# Mutational analysis of a nanobody against RutC

The target is RutC, the 3-aminoacrylate deaminase of Escherichia coli O157:H7. The site considered here brings together its N-terminal strand, the end of a helix with the following loop, and its C-terminal tail. The binder is a 120-residue nanobody, and both chains are numbered sequentially, without an antibody numbering scheme. All structures and binding outcomes are computational predictions, not measurements.

Target sequence: MPKSVIIPAGSSAPLAPFVPGTLADGVVYVSGTLAFDQHNNVLFADDPKAQTRHVLETIRKVIETAGGTMADVTFNSIFITDWKNYAAINETYAEFFPGDKPARFCIQCGLVKPDALVEIATIAHIAK

Starting nanobody sequence: EVQLVESGGGVVQPGGSLRLSCAASGFTISDYITYWYRQAAGIERELIARIFTDGSTDYVDSVKGRFTISRDNSENTMYLQMNSLRAEDTGLYYCAKLRYRGRVITGHIWGQGTLVTVSS

Predicted starting complex, target first:
Amino acid sequence: MPKSVIIPAGSSAPLAPFVPGTLADGVVYVSGTLAFDQHNNVLFADDPKAQTRHVLETIRKVIETAGGTMADVTFNSIFITDWKNYAAINETYAEFFPGDKPARFCIQCGLVKPDALVEIATIAHIAK
Amino acid sequence: EVQLVESGGGVVQPGGSLRLSCAASGFTISDYITYWYRQAAGIERELIARIFTDGSTDYVDSVKGRFTISRDNSENTMYLQMNSLRAEDTGLYYCAKLRYRGRVITGHIWGQGTLVTVSS
Repeated sequence: MPKSVIIPAGSSAPLAPFVPGTLADGVVYVSGTLAFDQHNNVLFADDPKAQTRHVLETIRKVIETAGGTMADVTFNSIFITDWKNYAAINETYAEFFPGDKPARFCIQCGLVKPDALVEIATIAHIAK
Repeated sequence: EVQLVESGGGVVQPGGSLRLSCAASGFTISDYITYWYRQAAGIERELIARIFTDGSTDYVDSVKGRFTISRDNSENTMYLQMNSLRAEDTGLYYCAKLRYRGRVITGHIWGQGTLVTVSS
């Protein structure tokens, strides 16, 4: 029942009322993540591969802070701004999930920053 | 103060065995998930085993069947029995628990590590 909040050391202040992640009943919820610098400016504005890498490295840090690994990921929600970037995003994404793949969806939509190309929200299970 | 102290590392030939210990103080070991990590030269620390509060265990594939994590709650100590050791198992072995500030998890509390060297 009790929820824990996950805030990796060195996390920047959030743009809005959220935390990097939560842990309850062995389930980690990682907030929707963009490729931000420490001031919430979008990095790598024209580079969907670099943004995807930064996003997934940030997600991995949240999961690892909670005692998990990327192998514990069960679900990814993927939001992209343009289908022309789909292949590039998937190429980088695959590097983070080399074994059994998590479930996921991927949709095109607007994001909260004009230079953001990709956002990912993640669920991981680290205990039964 | 919360502390974890590893011991039992040493030099062993391939195929040999070692038992590592992690003595905990400042908390009750059975109340928390506790972990074994290892770090080979040039590689980041990697999780290898965890023991959950209910006593169930979990291992990465590379050690499954060879390593056994356990704990003795009366001694407040966690163990890692390592059998069939390989050269690839060489590294510093750390025990860990999550660092809490109230209900906030910020990282791990680590021991200082114990060195395991597997050499022919």

In the starting model, CDR3 runs along the target's strand, with binder R103 and I105 hydrogen bonded to it backbone to backbone. Binder L98 and H108 rest against the helix, and Y35, L47 and R50 meet the following loop. Binder F52 lies against the tail. Each trial mutates the parent, meaning the best nanobody so far.

## The CDR2 and CDR3 contact surfaces

In trial 1, the F52Y+R103S+G107K variant is predicted to bind RutC less well than the parent. In the parent, F52 lies against target I126 and A127, R103 leans on target P2, and G107 grazes target T65. The variant cannot be placed reliably, so its contacts are unknown. Serine may be too short to reach target P2, but either accompanying mutation could also be responsible.

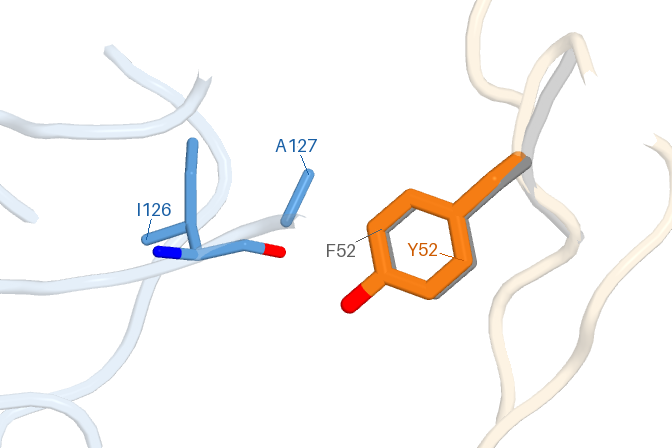
F52Y overlaid on the parent's pose near target I126 and A127, with the old side chain gray, the new one orange and target residues blue. These views use one predicted model apiece and draw its polar contacts as dashes; the discussion ignores those that don't recur across predictions.

Trial 2 introduces R50L+I105W, and the outcome is a decline in predicted binding. The parent's R50 forms a salt bridge with target D72 and a hydrogen bond to the backbone of target G67, while its I105 sits against target S4 and T65. No dependable complex emerges for the variant. Leucine cannot supply arginine's polar interactions, and tryptophan may be too large for the space that isoleucine fills.

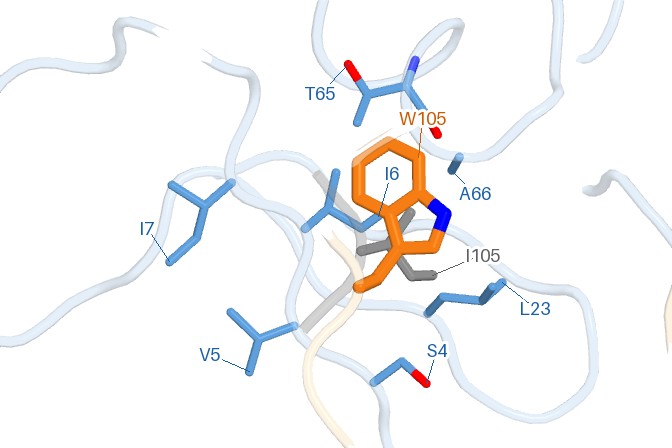
I105W overlaid on the parent's pose, near target S4, I6, L23 and T65.

Y100R+T106P, in trial 3, likely makes the nanobody a looser binder than the parent. Both original residues are peripheral: Y100 brushes target S4, and T106 skims target I7, P8, A9 and T65. The variant's placement is uncertain. Proline lacks an amide hydrogen and restricts the backbone, so it may disturb the adjacent strand pairing, although its effect is not isolated.

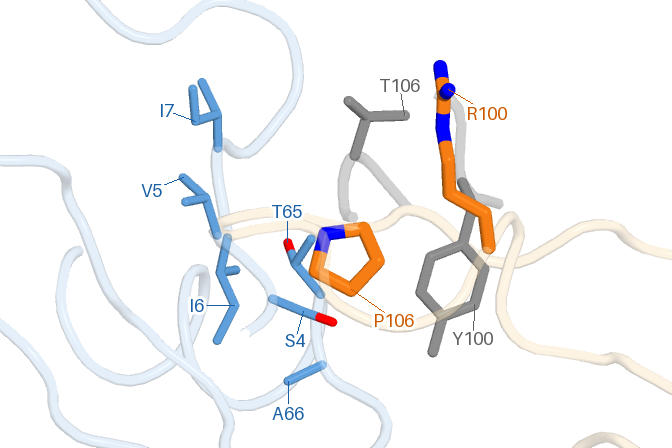
Y100R+T106P overlaid on the parent's pose, beside target S4 to I7, T65 and A66.

With L98S+R103W+G107H, trial 4 yields what is expected to be a poorer binder than the parent. Binder L98 originally contacts target A66, and binder R103 contacts target P2, but the model finds no convincing arrangement after mutation. Serine plausibly gives up nonpolar contact with the helix, and the new rings may be hard to accommodate. The starting design remains the parent.

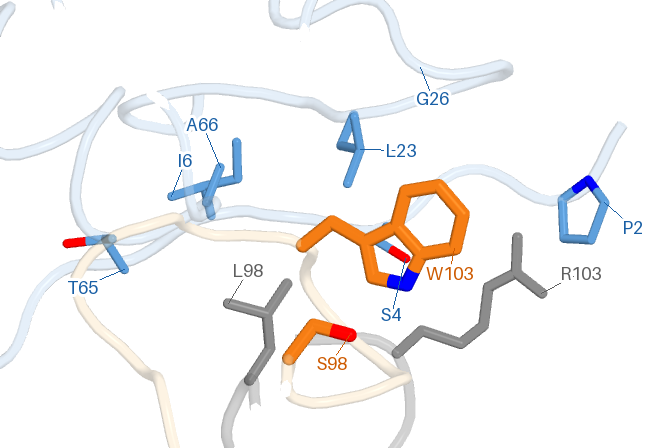
L98S+R103W overlaid on the parent's pose, with target residues including P2, S4, T65 and A66.

## CDR1 and the rim of the interface

For I29F+G107N, in trial 5, predicted affinity improves over the parent. Binder position 29 has no persistent target contact with either side chain, and N107 only grazes target T65, as glycine does. The contacts therefore do not explain the gain. Both mutations are carried forward.

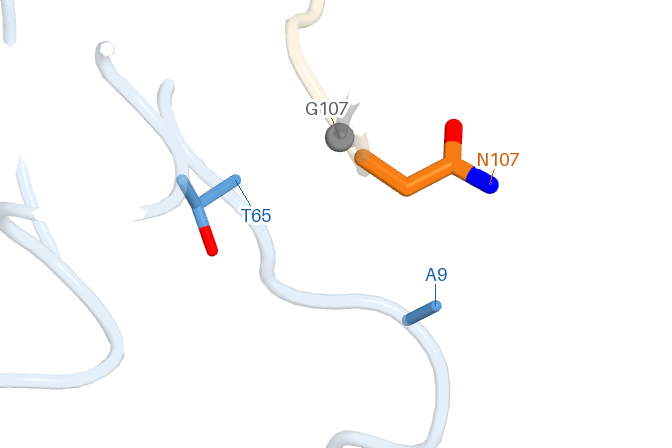
G107N beside target A9 and T65.

Compared with this new parent, the Y32N+S56G+V104T variant of trial 6 is predicted to bind better. Binder positions 32 and 56 make no lasting contact before or after. V104 in the parent rests on target I7, whereas T104 rests on both V5 and I7 of the target. Threonine keeps the β-branched shape that suits an extended strand while adding a hydroxyl. This may help, although the gain cannot be assigned to it alone, and all three mutations are kept.

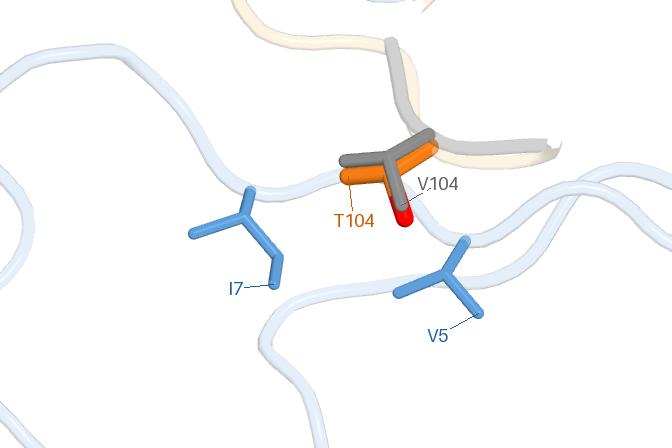
V104T alongside target V5 and I7.

Trial 7 makes the single mutation I33P, and the computed outcome is an improvement in binding. Isoleucine lightly touches target A127, and proline is just as marginal against target K128. Nearby, however, binder T53 gains a hydrogen bond to the backbone of target K128. Proline may thus act indirectly, settling CDR2 against the tail. It is retained in the parent.

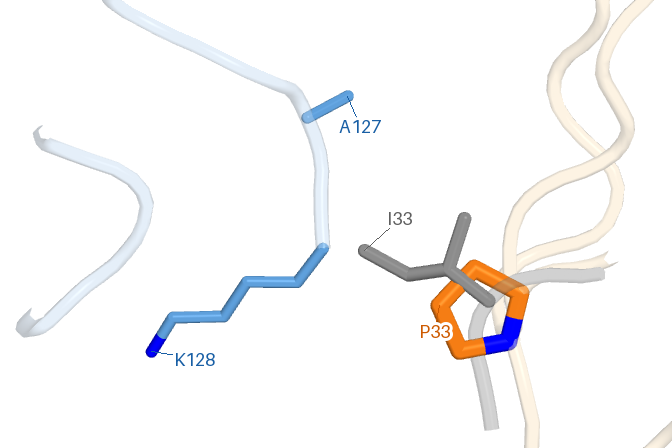
I33P near target A127 and K128.

## The strand pairing and its surroundings

I105R, in trial 8, is predicted to make the nanobody a far looser binder than the parent. Binder I105 pairs with the backbone of target V5 and I7 while its side chain fits against target S4 and T65. With arginine there, no reliable bound structure is obtained. Because the mutation is isolated, the loss belongs to this position, where a long, charged side chain probably fits poorly between strand and helix.

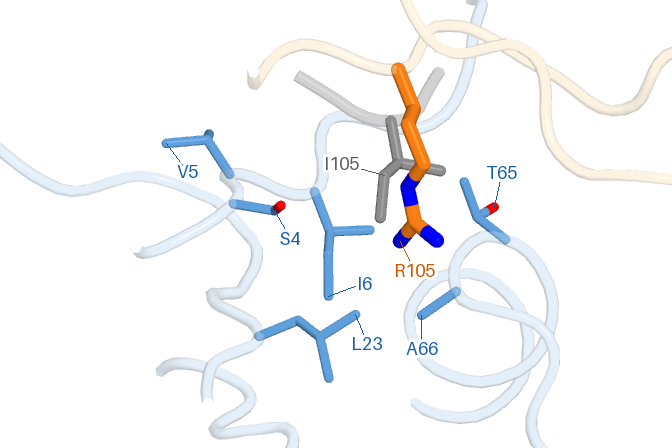
I105R overlaid on the parent's pose, among target S4, I6, L23, T65 and A66.

Y35L+T104W, in trial 9, gives a likely poorer binder than the parent. Binder Y35 lies against target G67, which the shorter leucine scarcely reaches. W104 keeps threonine's contacts with target V5 and I7, and binder H108 gains a hydrogen bond to the backbone of target E64. A flat aromatic ring suits the exposed backbone of a glycine, so its removal is a plausible cause, though the bulk of W104 may contribute.

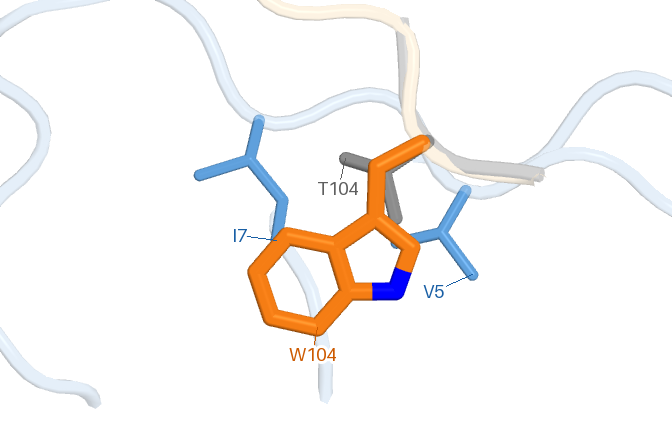
T104W alongside target V5 and I7.

For Y100V+I105L, in trial 10, predicted affinity falls far below the parent's. The mutations replace a residue that skims target S4 and one that sits firmly against target S4 and T65, and the resulting contacts cannot be established. Leucine is as large as isoleucine and similarly nonpolar, so the loss hints that branching matters at binder position 105. Y100V remains an alternative explanation.

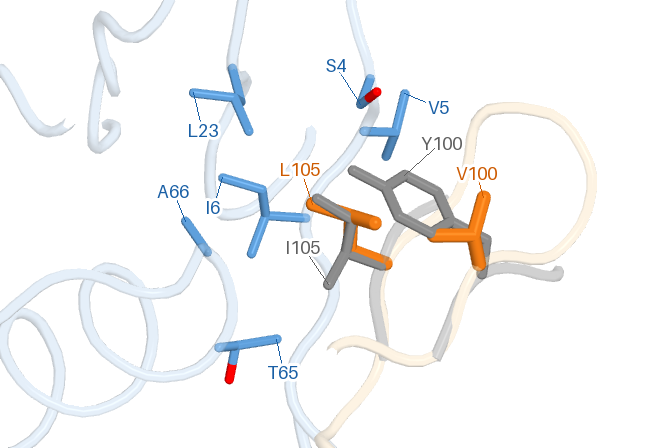
Y100V+I105L near target S4, I6, L23 and T65.

In trial 11, the F52L+D54S+I105V variant is modelled as binding worse than the parent. V105 preserves the strand pairing and the contact with target T65, but meets target I6 instead of S4. At the tail, L52 keeps target A127 and loses K128, S54 gives up a faint contact with that lysine, and binder T53 loses its hydrogen bonds to it. New contacts from binder R50, T106 and H108 to target I126, I7 and E64, respectively, apparently do not compensate.

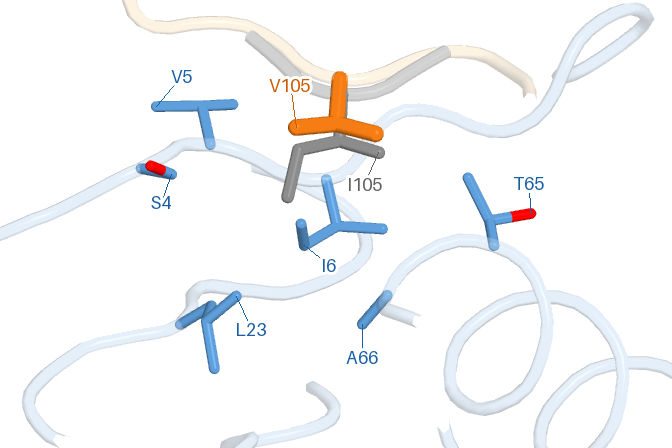
I105V among target S4, V5, I6 and T65.

Trial 12 introduces P33L+I105V+N107E, and the outcome is a large decline in predicted binding. V105 behaves as before, and binder T106 again gains contact with target I7. L33 brushes target I126 in place of K128, E107 still only grazes target T65, and binder T53 loses its hydrogen bonds to target K128. Removing the proline may loosen the hold on the tail, but trial 11 loses the same bonds with proline present, so the shared I105V is also suspect.

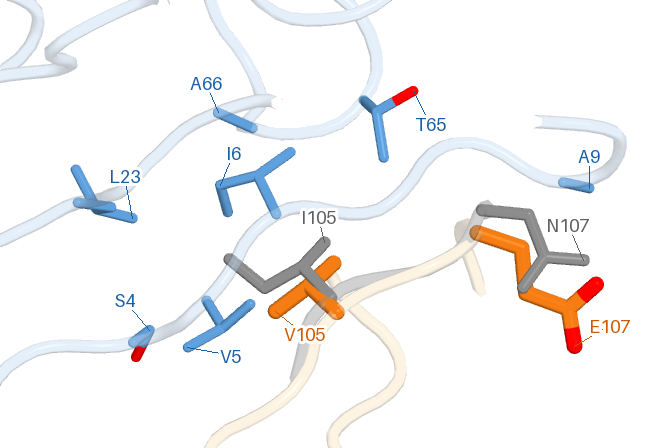
I105V+N107E near target S4, I6, A9 and T65.

## The helix, adjoining loop and chain termini

T28I+D54N+D58N, in trial 13, likely makes the nanobody a tighter binder than the parent. Binder position 28 stays out of contact, and N54 touches target K128 as lightly as aspartate does. The parent's D58, however, lies close to the similarly charged target D72, whereas neutral N58 has no persistent contact. Relief of this repulsion, beside the salt bridge made by binder R50, is a reasonable inference, although D58N is not tested alone. All three mutations pass into the parent.

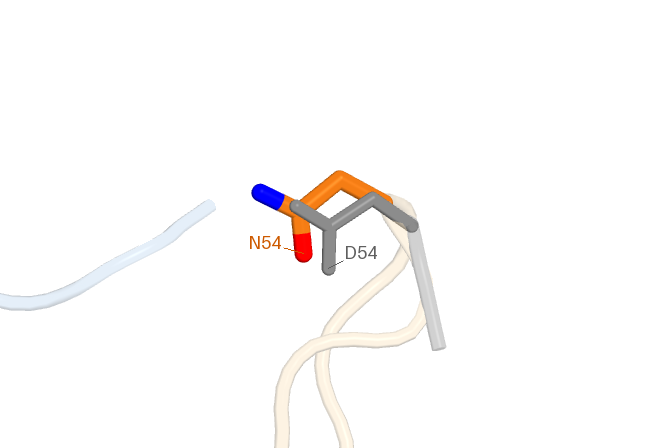
D54N, with no target residue close enough to be drawn.

With F52Y+L98T+T104V, trial 14 produces what is expected to be a far poorer binder than the parent. Y52 retains contact with target A127 and K128. T98 only skims target T65, A66 and G67, where leucine sits firmly on A66, and V104 keeps target I7 but loses V5. Binder P33, I105 and H108 gain interactions with target K128, I6 and E64, respectively. Thinner packing on the helix and strand may outweigh these gains, and the tyrosine hydroxyl could carry its own cost.

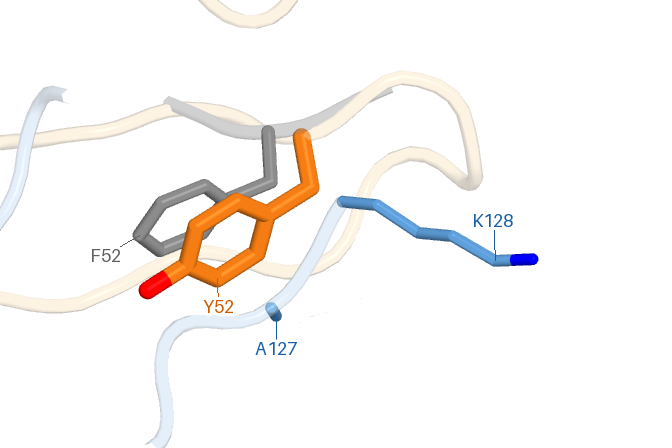
F52Y beside target A127 and K128.

For P33V+R50G+Y100D, in trial 15, computed affinity is greatly diminished relative to the parent. The variant has no trustworthy placement. Glycine cannot reproduce the bonds from binder R50 to target G67 and D72, which suggests a cause shared with trial 2. Binder P33 and Y100 only brush target K128 and S4, but trial 7 shows that such marginal positions can still matter.

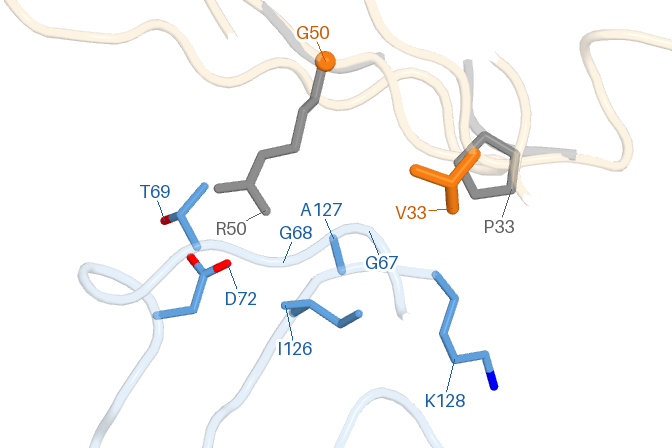
P33V+R50G overlaid on the parent's pose, near target G67, D72 and I126 to K128.

Next to the parent, the F52H+L98W+R103E variant of trial 16 is predicted to bind far worse. The parent's R103 contacts target P2, pairs with target V5 and hydrogen bonds to the backbone of target K3, while its F52 and L98 cover the tail and helix. The variant's contacts are unresolved. Glutamate's side chain cannot donate a hydrogen bond as arginine's does, histidine is more polar than phenylalanine, and tryptophan may crowd target A66, so each could contribute.

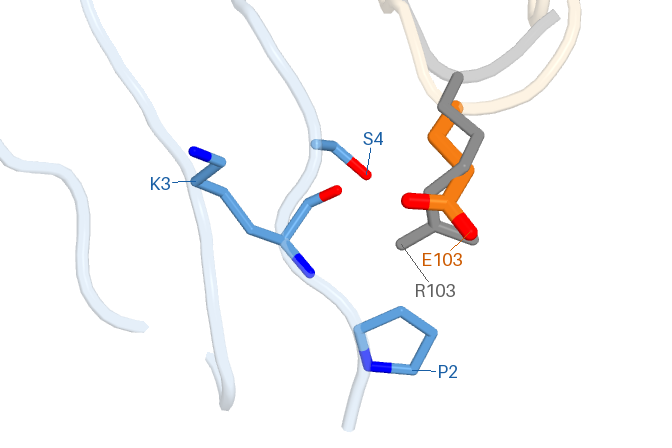
R103E beside target P2, K3 and S4.

## What RutC asks of a binder

The best design is that of trial 13, which carries T28I+I29F+Y32N+I33P+D54N+S56G+D58N+V104T+G107N. It is predicted to bind far better than the starting nanobody, and its interface is modelled with confidence.

Final nanobody sequence: EVQLVESGGGVVQPGGSLRLSCAASGFIFSDNPTYWYRQAAGIERELIARIFTNGGTNYVDSVKGRFTISRDNSENTMYLQMNSLRAEDTGLYYCAKLRYRGRTITNHIWGQGTLVTVSS

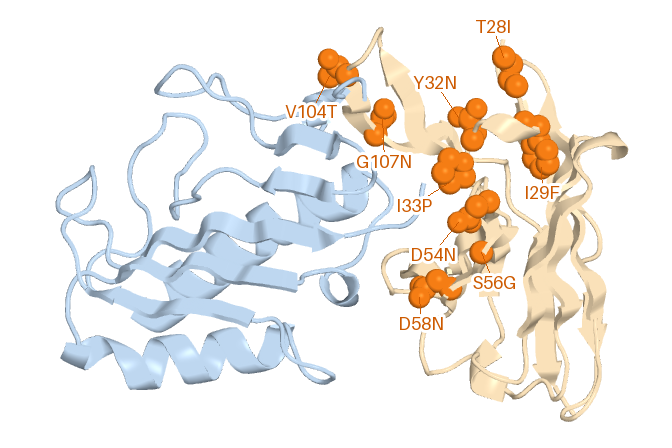
The final complex, with the target pale blue, the binder pale orange and side chains that differ from the start as orange spheres.

The predictions favor a CDR3 that extends the target's strand, with binder R103, I105 and T106 bonding to the backbone of target V5, I7 and A9. Isoleucine is preferred at binder position 105: arginine is strongly disfavored on its own, and tryptophan, leucine and valine appear only in poorer combinations. Threonine suits position 104, over target V5 and I7.

Around the helix and loop, the favored binder has leucine at 98 against target A66, histidine at 108 against target T65, and an aromatic ring at 35 over target G67. It keeps arginine at 50 for target G67 and D72, with a neutral residue at 58. At the tail, it uses phenylalanine at 52 for packing and T53 for hydrogen bonds to target K128, apparently supported by proline at 33.

Most of these preferences are inferred from combined mutations. Within that limit, the predictions argue against charge or bulk at binder position 105, removing arginine at 50 or 103, shrinking the side chains at 35 or 98, and placing an acidic residue near target D72.